# Reading a nanobody's interface with a four helix bundle protein

The target was a four helix bundle protein from Bacteroidota.

Target sequence, possibly one domain of the protein: MENTGNRIVDISFEFALNVIKFTEMLEDQRIYRLADQLWRSGTSIGANIEEAQCAETRLDFIHKLKIAAKECEETSYWLKICRRHERYPFDESLWQQNEEIKRILSAIIGTSRRRLNNRNRKQ

Starting nanobody, numbered sequentially along its chain: EVQLVESGGGLVQPGRSLTLSCAASGFTFSTSQMGWYRQAPGKQRELVAAIKHEVTLYADSVKGRFTISRDNAKNSIYLQMNSLRPEDTALYYCAAARYGGLVSYWGQGTQVTVSS

Here is the predicted structure of the unmutated complex.
């Protein structure tokens, strides 16, 4: 695994790999529909964070991270189903990792908004 | 108060076996998902094995070598680890997912070190 030194990029990439591993385990248990949904939402988080690194404006950067945050909320939904369903296994570490990513994204978005607002005030 | 207490970790040579135990209290044990997770230095915590009722789940890296089991009478889960490899070196955690709740409970961890 490549470590870029950018924490949110690194942890979201590792999270995507962990989501893939868990969804493969779900498929081994024949839990296909949930696995498909979780796979998509969980890997989209890191994909949008990567796109944000190529943003040309602060507003675009914030927009891409907000999309990643929405994918975190959808991922939470699928994981809650795993927790509540009688026959579906649940990965506690994925839950913790997704919560961490949500918190970090919220902080980065907040800081970026303040910087955008300060720049607009000076203009 | 929910408590999860791991034991059985240690230093072992490659190819040897260890049994980890986790004693649980403070919640309805028989209906909860229990699991073993591990974290190696510089890595994220990962699922090793989980048990919910009679359904078991294993990480691909441990299939055929590790076995999770549950003893409801003793409120305990176990992890039998056979054919240990240096890559299995990690801090091993017991965790519980309480039915109907969003809060996860974790033990303090027991160290497993596999080296010559």

All structures here were predicted, and every binding outcome was computed from them rather than measured.

## Round 1: p.Arg98Phe

With p.Arg98Phe in its CDR3 loop, the nanobody was predicted to bind more weakly than the start. A flexible, positively charged side chain became a neutral aromatic ring. Neither version could be placed reliably on the target, so no contact explained the decline, and the starting design was kept.

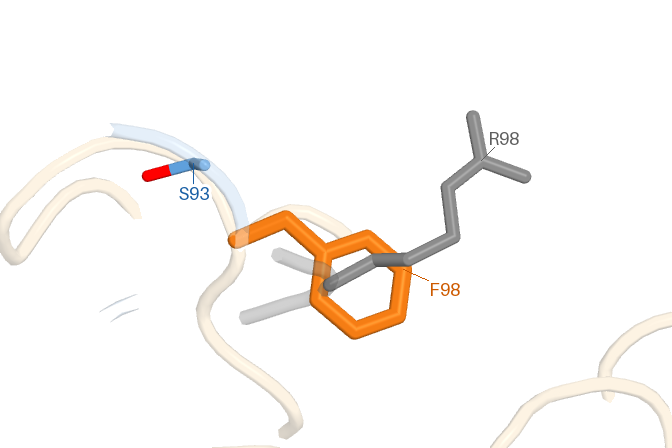
Close-up of p.Arg98Phe with the earlier binder overlaid on the new pose, showing the old side chain in gray, the new one in orange and target Ser93 in blue. The close-ups each come from a single predicted structure, whose polar contacts are dashed; the description keeps to bonds found in a majority of the models.

## Round 2: p.Thr56Ser + p.Ala96Leu

The pair p.Thr56Ser + p.Ala96Leu was computed to be unfavorable relative to the start and was dropped. It removed a methyl group in CDR2 and added hydrophobic bulk at the base of CDR3. The binding mode remained uncertain, and the effects of the two changes could not be separated.

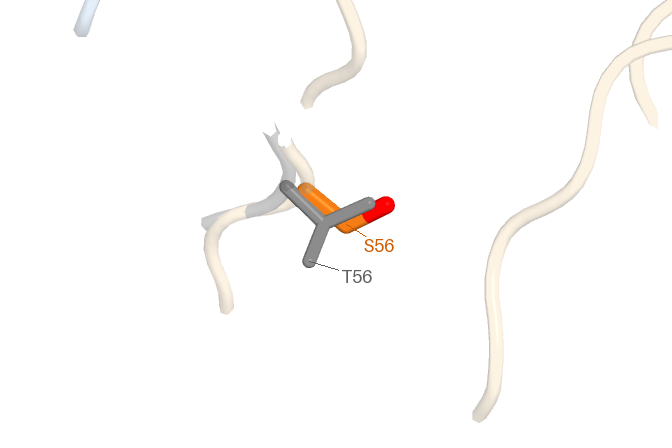
The p.Thr56Ser site, with the earlier binder overlaid on the new pose and no target residue near enough to draw.

## Round 3: p.Tyr58Ala + p.Ala97Lys

Together, p.Tyr58Ala + p.Ala97Lys were expected to reduce affinity. CDR2 lost an aromatic ring while CDR3 gained a long, positive side chain. Without a dependable model of the complex, neither could be singled out as the cause, and the start remained the best design so far.

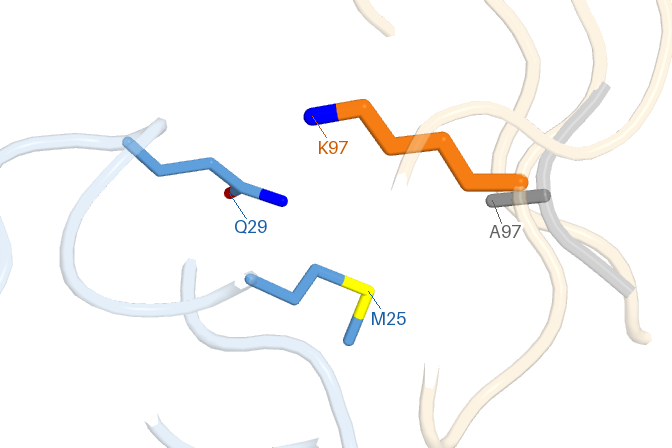
The p.Ala97Lys change beside target Met25 and Gln29, with the earlier binder superimposed on the new pose.

## Round 4: p.Gln33Leu

The CDR1 variant p.Gln33Leu was predicted to bind more weakly and was set aside. Leucine is close to glutamine in size but lacks the amide that donates and accepts hydrogen bonds. That loss may have mattered, although neither residue had trustworthy contacts at this stage.

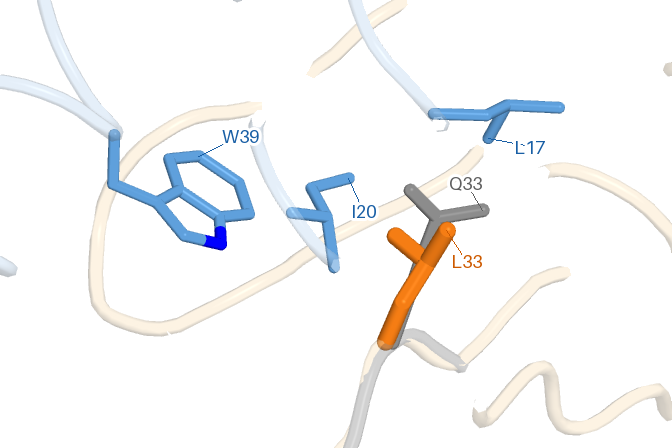
Target Leu17, Ile20 and Trp39 around p.Gln33Leu, with the earlier binder superimposed on the new pose.

## Round 5: p.Ala97Arg

Predicted binding was essentially unchanged by p.Ala97Arg in CDR3. Unlike the start, this variant had a pose clear enough to interpret. The binder's Arg97 rested against target Arg83, Phe90 and Glu92 and formed a salt bridge with Glu92, but it also brought its positive charge close to that of Arg83. Attraction and repulsion may have roughly canceled, a risk wherever opposite charges sit side by side on a target. The change was not carried forward.

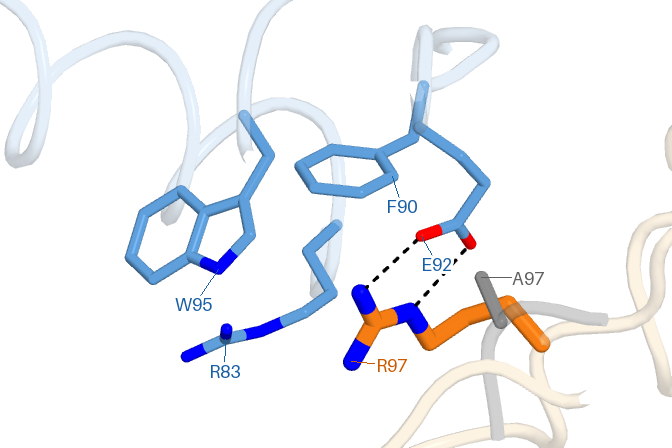
The p.Ala97Arg change among target Arg83, Phe90, Glu92 and Trp95.

## Round 6: p.Ala96Val

Compared with the start, p.Ala96Val was computed to be unfavorable, and alanine stayed. No reliable pose emerged to explain why. Both larger residues tried at this CDR3 position, leucine and now valine, appeared in poorer variants. That could mean there was little room at the base of the loop, though only valine was tested alone.

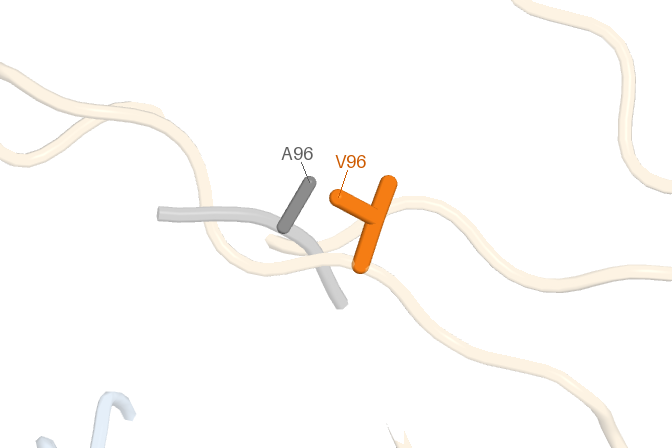
Close-up of p.Ala96Val, with no target residue within drawing distance.

## Round 7: p.Ser104Arg

The change p.Ser104Arg was expected to reduce affinity and was discarded. It replaced a small hydroxyl side chain near the end of CDR3 with a long, charged one. The nanobody's placement was uncertain both before and after, leaving it open whether size, charge or the missing hydroxyl was responsible.

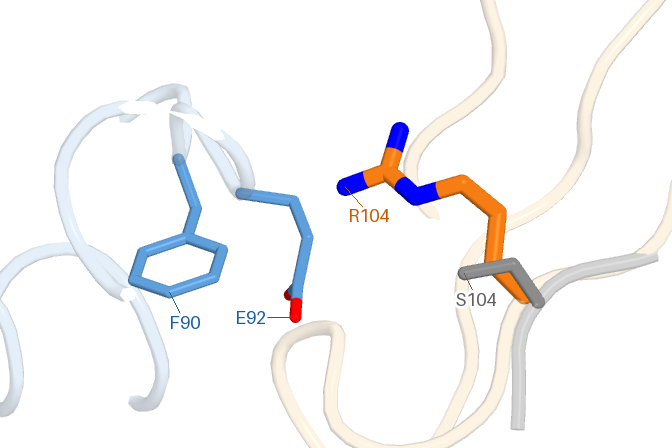
The p.Ser104Arg change near target Phe90 and Glu92, with the earlier binder overlaid on the new pose.

## Round 8: p.Leu57Ile

With p.Leu57Ile in CDR2, the nanobody was predicted to bind more tightly than the start. Where the leucine version had no well-defined placement, the binder's Ile57 lay against target Gln29 and Pro89.

Leucine and isoleucine contain the same atoms, but isoleucine branches at the beta carbon, right next to the backbone. That shape may have steadied the local backbone or fitted better against the proline ring. This variant became the best design so far.

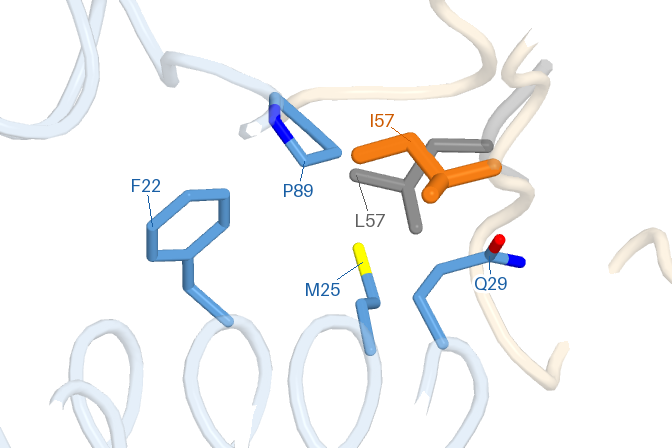
The p.Leu57Ile change with target Phe22, Met25, Gln29 and Pro89.

## Round 9: p.Ala97Ile + p.Leu102Pro

The CDR3 pair p.Ala97Ile + p.Leu102Pro was expected to enhance affinity greatly, and both changes were carried forward. The binder's Ala97 had touched target Phe90, while the larger Ile97 reached Arg83 as well, without the like charge that arginine had brought. The binder's Leu102 had only grazed target Arg83, whereas Pro102 hydrogen bonded to it through the backbone. Proline restricts a loop's motion and may have held its carbonyl in a suitable position.

Elsewhere, the binder's Gln33 gained contact with target Pro89. Framework Tyr37 traded packing against target Glu92 for a hydrogen bond to Asp91, and framework Leu47 shifted from target Met25 to Phe22. The binder's Ile57 lost touch with target Gln29. Since the two changes arrived together, the credit belonged to the pair.

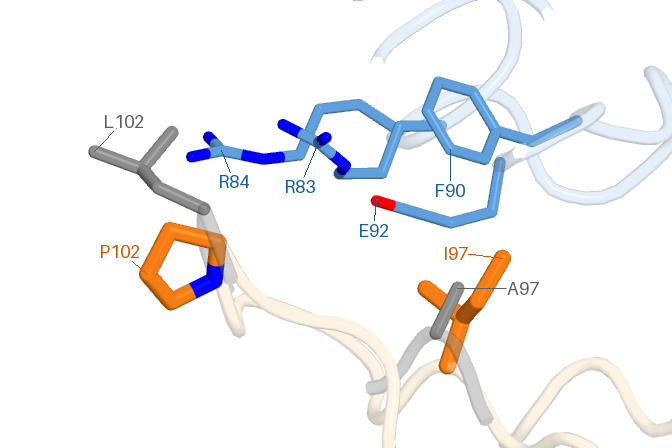
The p.Ala97Ile + p.Leu102Pro changes beside target Arg83, Arg84, Phe90 and Glu92.

## Round 10: p.Ile57Val + p.Gly101Arg + p.Ser104Lys

The variant carrying p.Ile57Val + p.Gly101Arg + p.Ser104Lys was predicted to bind far more weakly than the best design so far and was not kept. Beforehand, the binder's Ile57 had nestled against target Phe22, Met25 and Pro89, its Gly101 had brushed target Arg83, and its Ser104 had packed against and hydrogen bonded to target Glu92.

Afterward, no convincing pose remained. The new positive charges in CDR3 may have been repelled by target Arg83, and lysine may have been too long to stand in for serine, even facing an acidic partner.

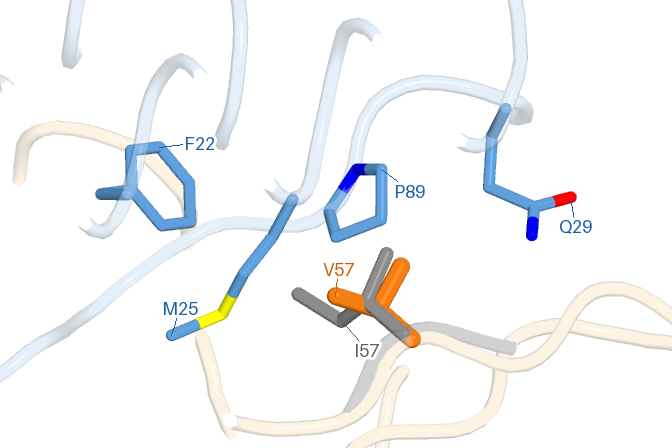
The p.Ile57Val change near target Phe22, Met25, Gln29 and Pro89, with the variant overlaid on the earlier design's pose.

## Round 11: p.Ile57Phe + p.Gly101Glu + p.Pro102Gln

The combination p.Ile57Phe + p.Gly101Glu + p.Pro102Gln was computed to be strongly unfavorable and was rejected. The complex could no longer be modeled with confidence, so only the old contacts offered clues. Phenylalanine may have crowded the patch formed by target Phe22, Met25 and Pro89. Alternatively, replacing both glycine and proline, the residues with the most distinctive backbone preferences, may have reshaped the stretch of CDR3 that had bonded to target Arg83.

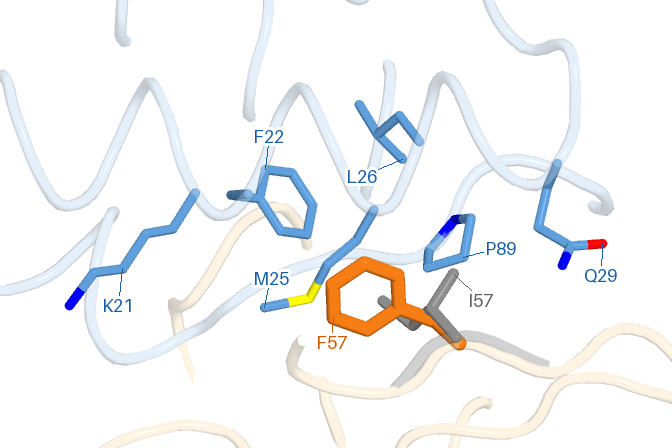
The p.Ile57Phe change among target Lys21, Phe22, Met25, Leu26, Gln29 and Pro89, with the variant overlaid on the earlier design's pose.

## Round 12: p.His53Arg + p.Thr56Ile + p.Ser104Thr

The combination p.His53Arg + p.Thr56Ile + p.Ser104Thr was computed to be favorable and became the best design so far. In CDR2, His53 had only skimmed target Glu86 and Arg87. The longer, positively charged Arg53 lay along Glu86 and formed a salt bridge with it, while the neighboring binder residue Glu54 gained a salt bridge to target Arg87.

The other changes preserved existing contacts. The binder's Ile56 kept the hydrogen bond to target Gln29, which came from the backbone and needed no polar side chain. Its Thr104, bearing a hydroxyl as serine does, retained the packing and hydrogen bond with target Glu92. Better charge pairing was a plausible source of the gain, but none of these changes was tested alone.

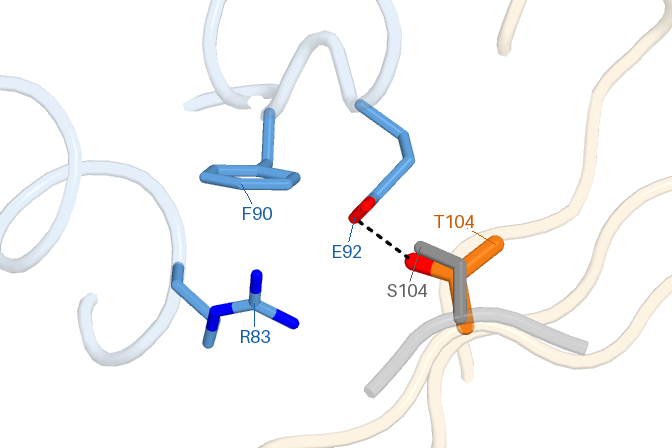
The p.Ser104Thr change with target Arg83, Phe90 and Glu92.

## Round 13: p.Lys52Arg + p.Tyr99Lys

Introducing p.Lys52Arg + p.Tyr99Lys was expected to reduce affinity sharply, so neither change was retained. In CDR2, Lys52 had hydrogen bonded to the backbone of target Cys82, Arg83, His85 and Tyr88. Arginine kept those bonds and the contact with target Glu86, but leaned on Arg87 in place of Tyr88. In CDR3, Tyr99 had rested on target Glu86, whereas Lys99 found no lasting partner despite its complementary charge.

The binder's Thr104 gained a hydrogen bond to target Arg83. However, its Tyr37 exchanged the bond to target Asp91 for packing against Glu92, and its Leu47 left target Phe22. Either the missing aromatic ring or the bulkier head of arginine could have unsettled the interface.

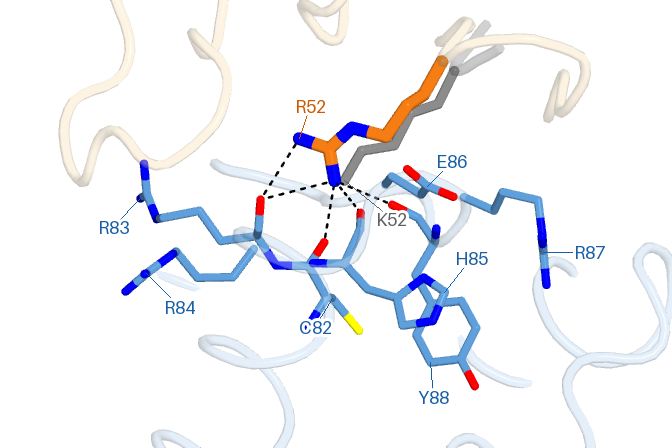
The p.Lys52Arg change beside the target stretch from Cys82 to Tyr88.

## Round 14: p.Glu54Asp + p.Ile57Val

With p.Glu54Asp + p.Ile57Val, the nanobody was predicted to bind about as tightly as the best design so far, which stayed in place. Each CDR2 side chain lost a carbon but kept its character. Asp54 held the salt bridge to target Arg87 without glutamate's packing, and Val57 touched target Met25 and Pro89 just as isoleucine had.

The hydrogen bond from binder Tyr37 to target Asp91 disappeared at no evident cost. Valine's acceptability here also suggested that the CDR3 changes had been the larger problem in round 10.

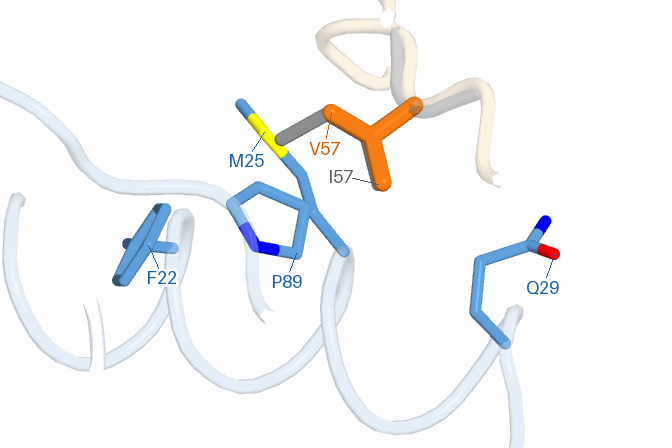
Target Phe22, Met25, Gln29 and Pro89 around p.Ile57Val.

## Round 15: p.Lys52Arg + p.Val55His + p.Gly101Glu

The set p.Lys52Arg + p.Val55His + p.Gly101Glu was computed to be highly unfavorable and was dropped. The binder's Arg52 again packed against target Arg87 instead of Tyr88, and this time it lacked the bond to the Arg83 backbone. Its Val55 had fitted against target Gln29, Arg87 and Pro89, whereas His55 hydrogen bonded to Gln29 and kept Arg87 but lost Pro89. Its Glu101, like glycine, scarcely reached target Arg83.

Framework Tyr37 and Leu47 changed contacts as in round 13. Arg52 was common to both variants, which made it a reasonable suspect, though it was never isolated.

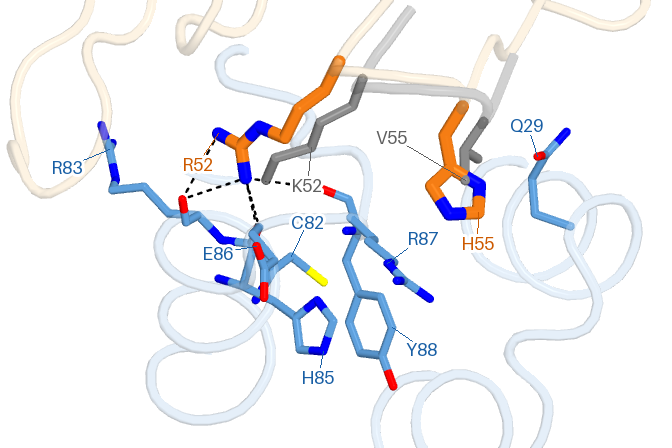
The p.Lys52Arg + p.Val55His changes with target Gln29, Cys82, Arg83, His85, Glu86, Arg87 and Tyr88.

## Round 16: p.Gln33Ser + p.Arg53Glu + p.Ile57Met

After p.Gln33Ser + p.Arg53Glu + p.Ile57Met, the nanobody was predicted to bind much more weakly, and the changes were discarded. The binder's Gln33 had lain against target Pro89 and Phe90 and hydrogen bonded to the Phe90 backbone, but the shorter serine made no stable contact. Reversing the charge at binder position 53 removed the salt bridge to target Glu86 and left only a glancing touch.

The binder's Met57 kept target Met25 and Pro89 and added Phe90, yet its Ile56 lost the bond to target Gln29, and the framework contacts shifted as in rounds 13 and 15. The losses probably outweighed any benefit from methionine's longer reach.

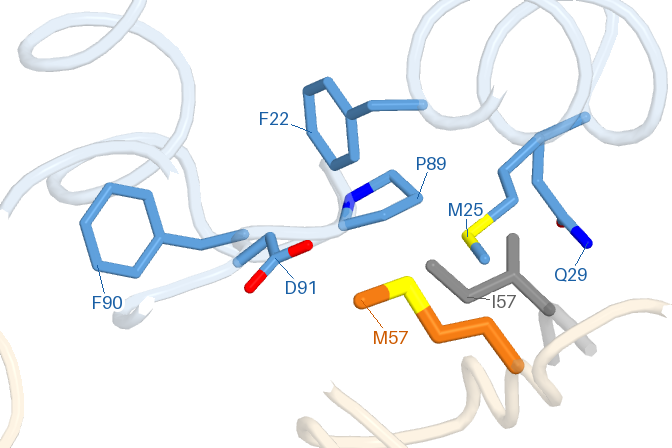
The p.Ile57Met change among target Phe22, Met25, Gln29, Pro89, Phe90 and Asp91.

## What this target wants from a binder

The best design overall came from round 12 and was predicted to bind far more tightly than the start. It carried p.His53Arg + p.Thr56Ile + p.Leu57Ile + p.Ala97Ile + p.Leu102Pro + p.Ser104Thr.

Final sequence: EVQLVESGGGLVQPGRSLTLSCAASGFTFSTSQMGWYRQAPGKQRELVAAIKREVIIYADSVKGRFTISRDNAKNSIYLQMNSLRPEDTALYYCAAIRYGGPVTYWGQGTQVTVSS

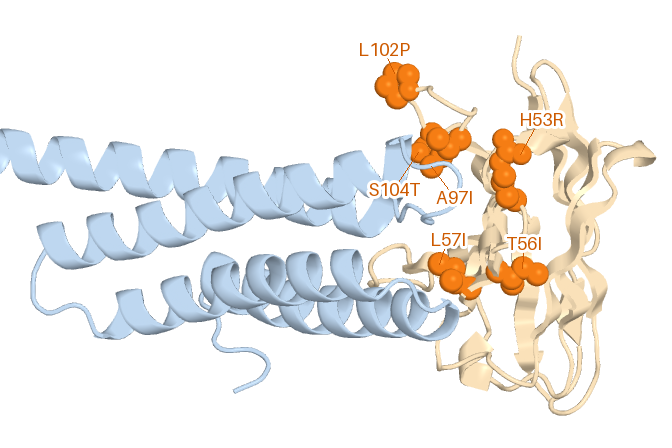
The whole final complex, with the target in pale blue, the binder in pale orange and side chains that differ from the start as orange spheres.

The confidently modeled interface centered on the target's loop from His85 to Asp91 and the helices beside it. In CDR2, the predictions favored Lys52 for bonding to the target backbone, a positive Arg53 opposite target Glu86, and an acidic residue at 54 opposite target Arg87. Compact, beta-branched hydrophobic residues suited the area around target Pro89: valine at binder position 55, and isoleucine or valine at 57.

In CDR3, they favored Ile97 against target Phe90, aromatic Tyr99 against target Glu86, Gly101 and Pro102 beside target Arg83, and a small hydroxyl side chain at 104 for target Glu92. Gln33 in CDR1 reached the target backbone, while framework Tyr37, Leu47, Lys63 and Trp106 met target Asp91, Phe22, Asp28 and Glu92, respectively.

The predictions disfavored variants with more bulk at binder position 96, phenylalanine at 57 or 98, arginine at 52, a negative charge at 53, a charge at 99 or 101, a long positive residue at 104, or a replacement for Gln33. Many of these appeared only in combination, so they were cautions more than firm rules.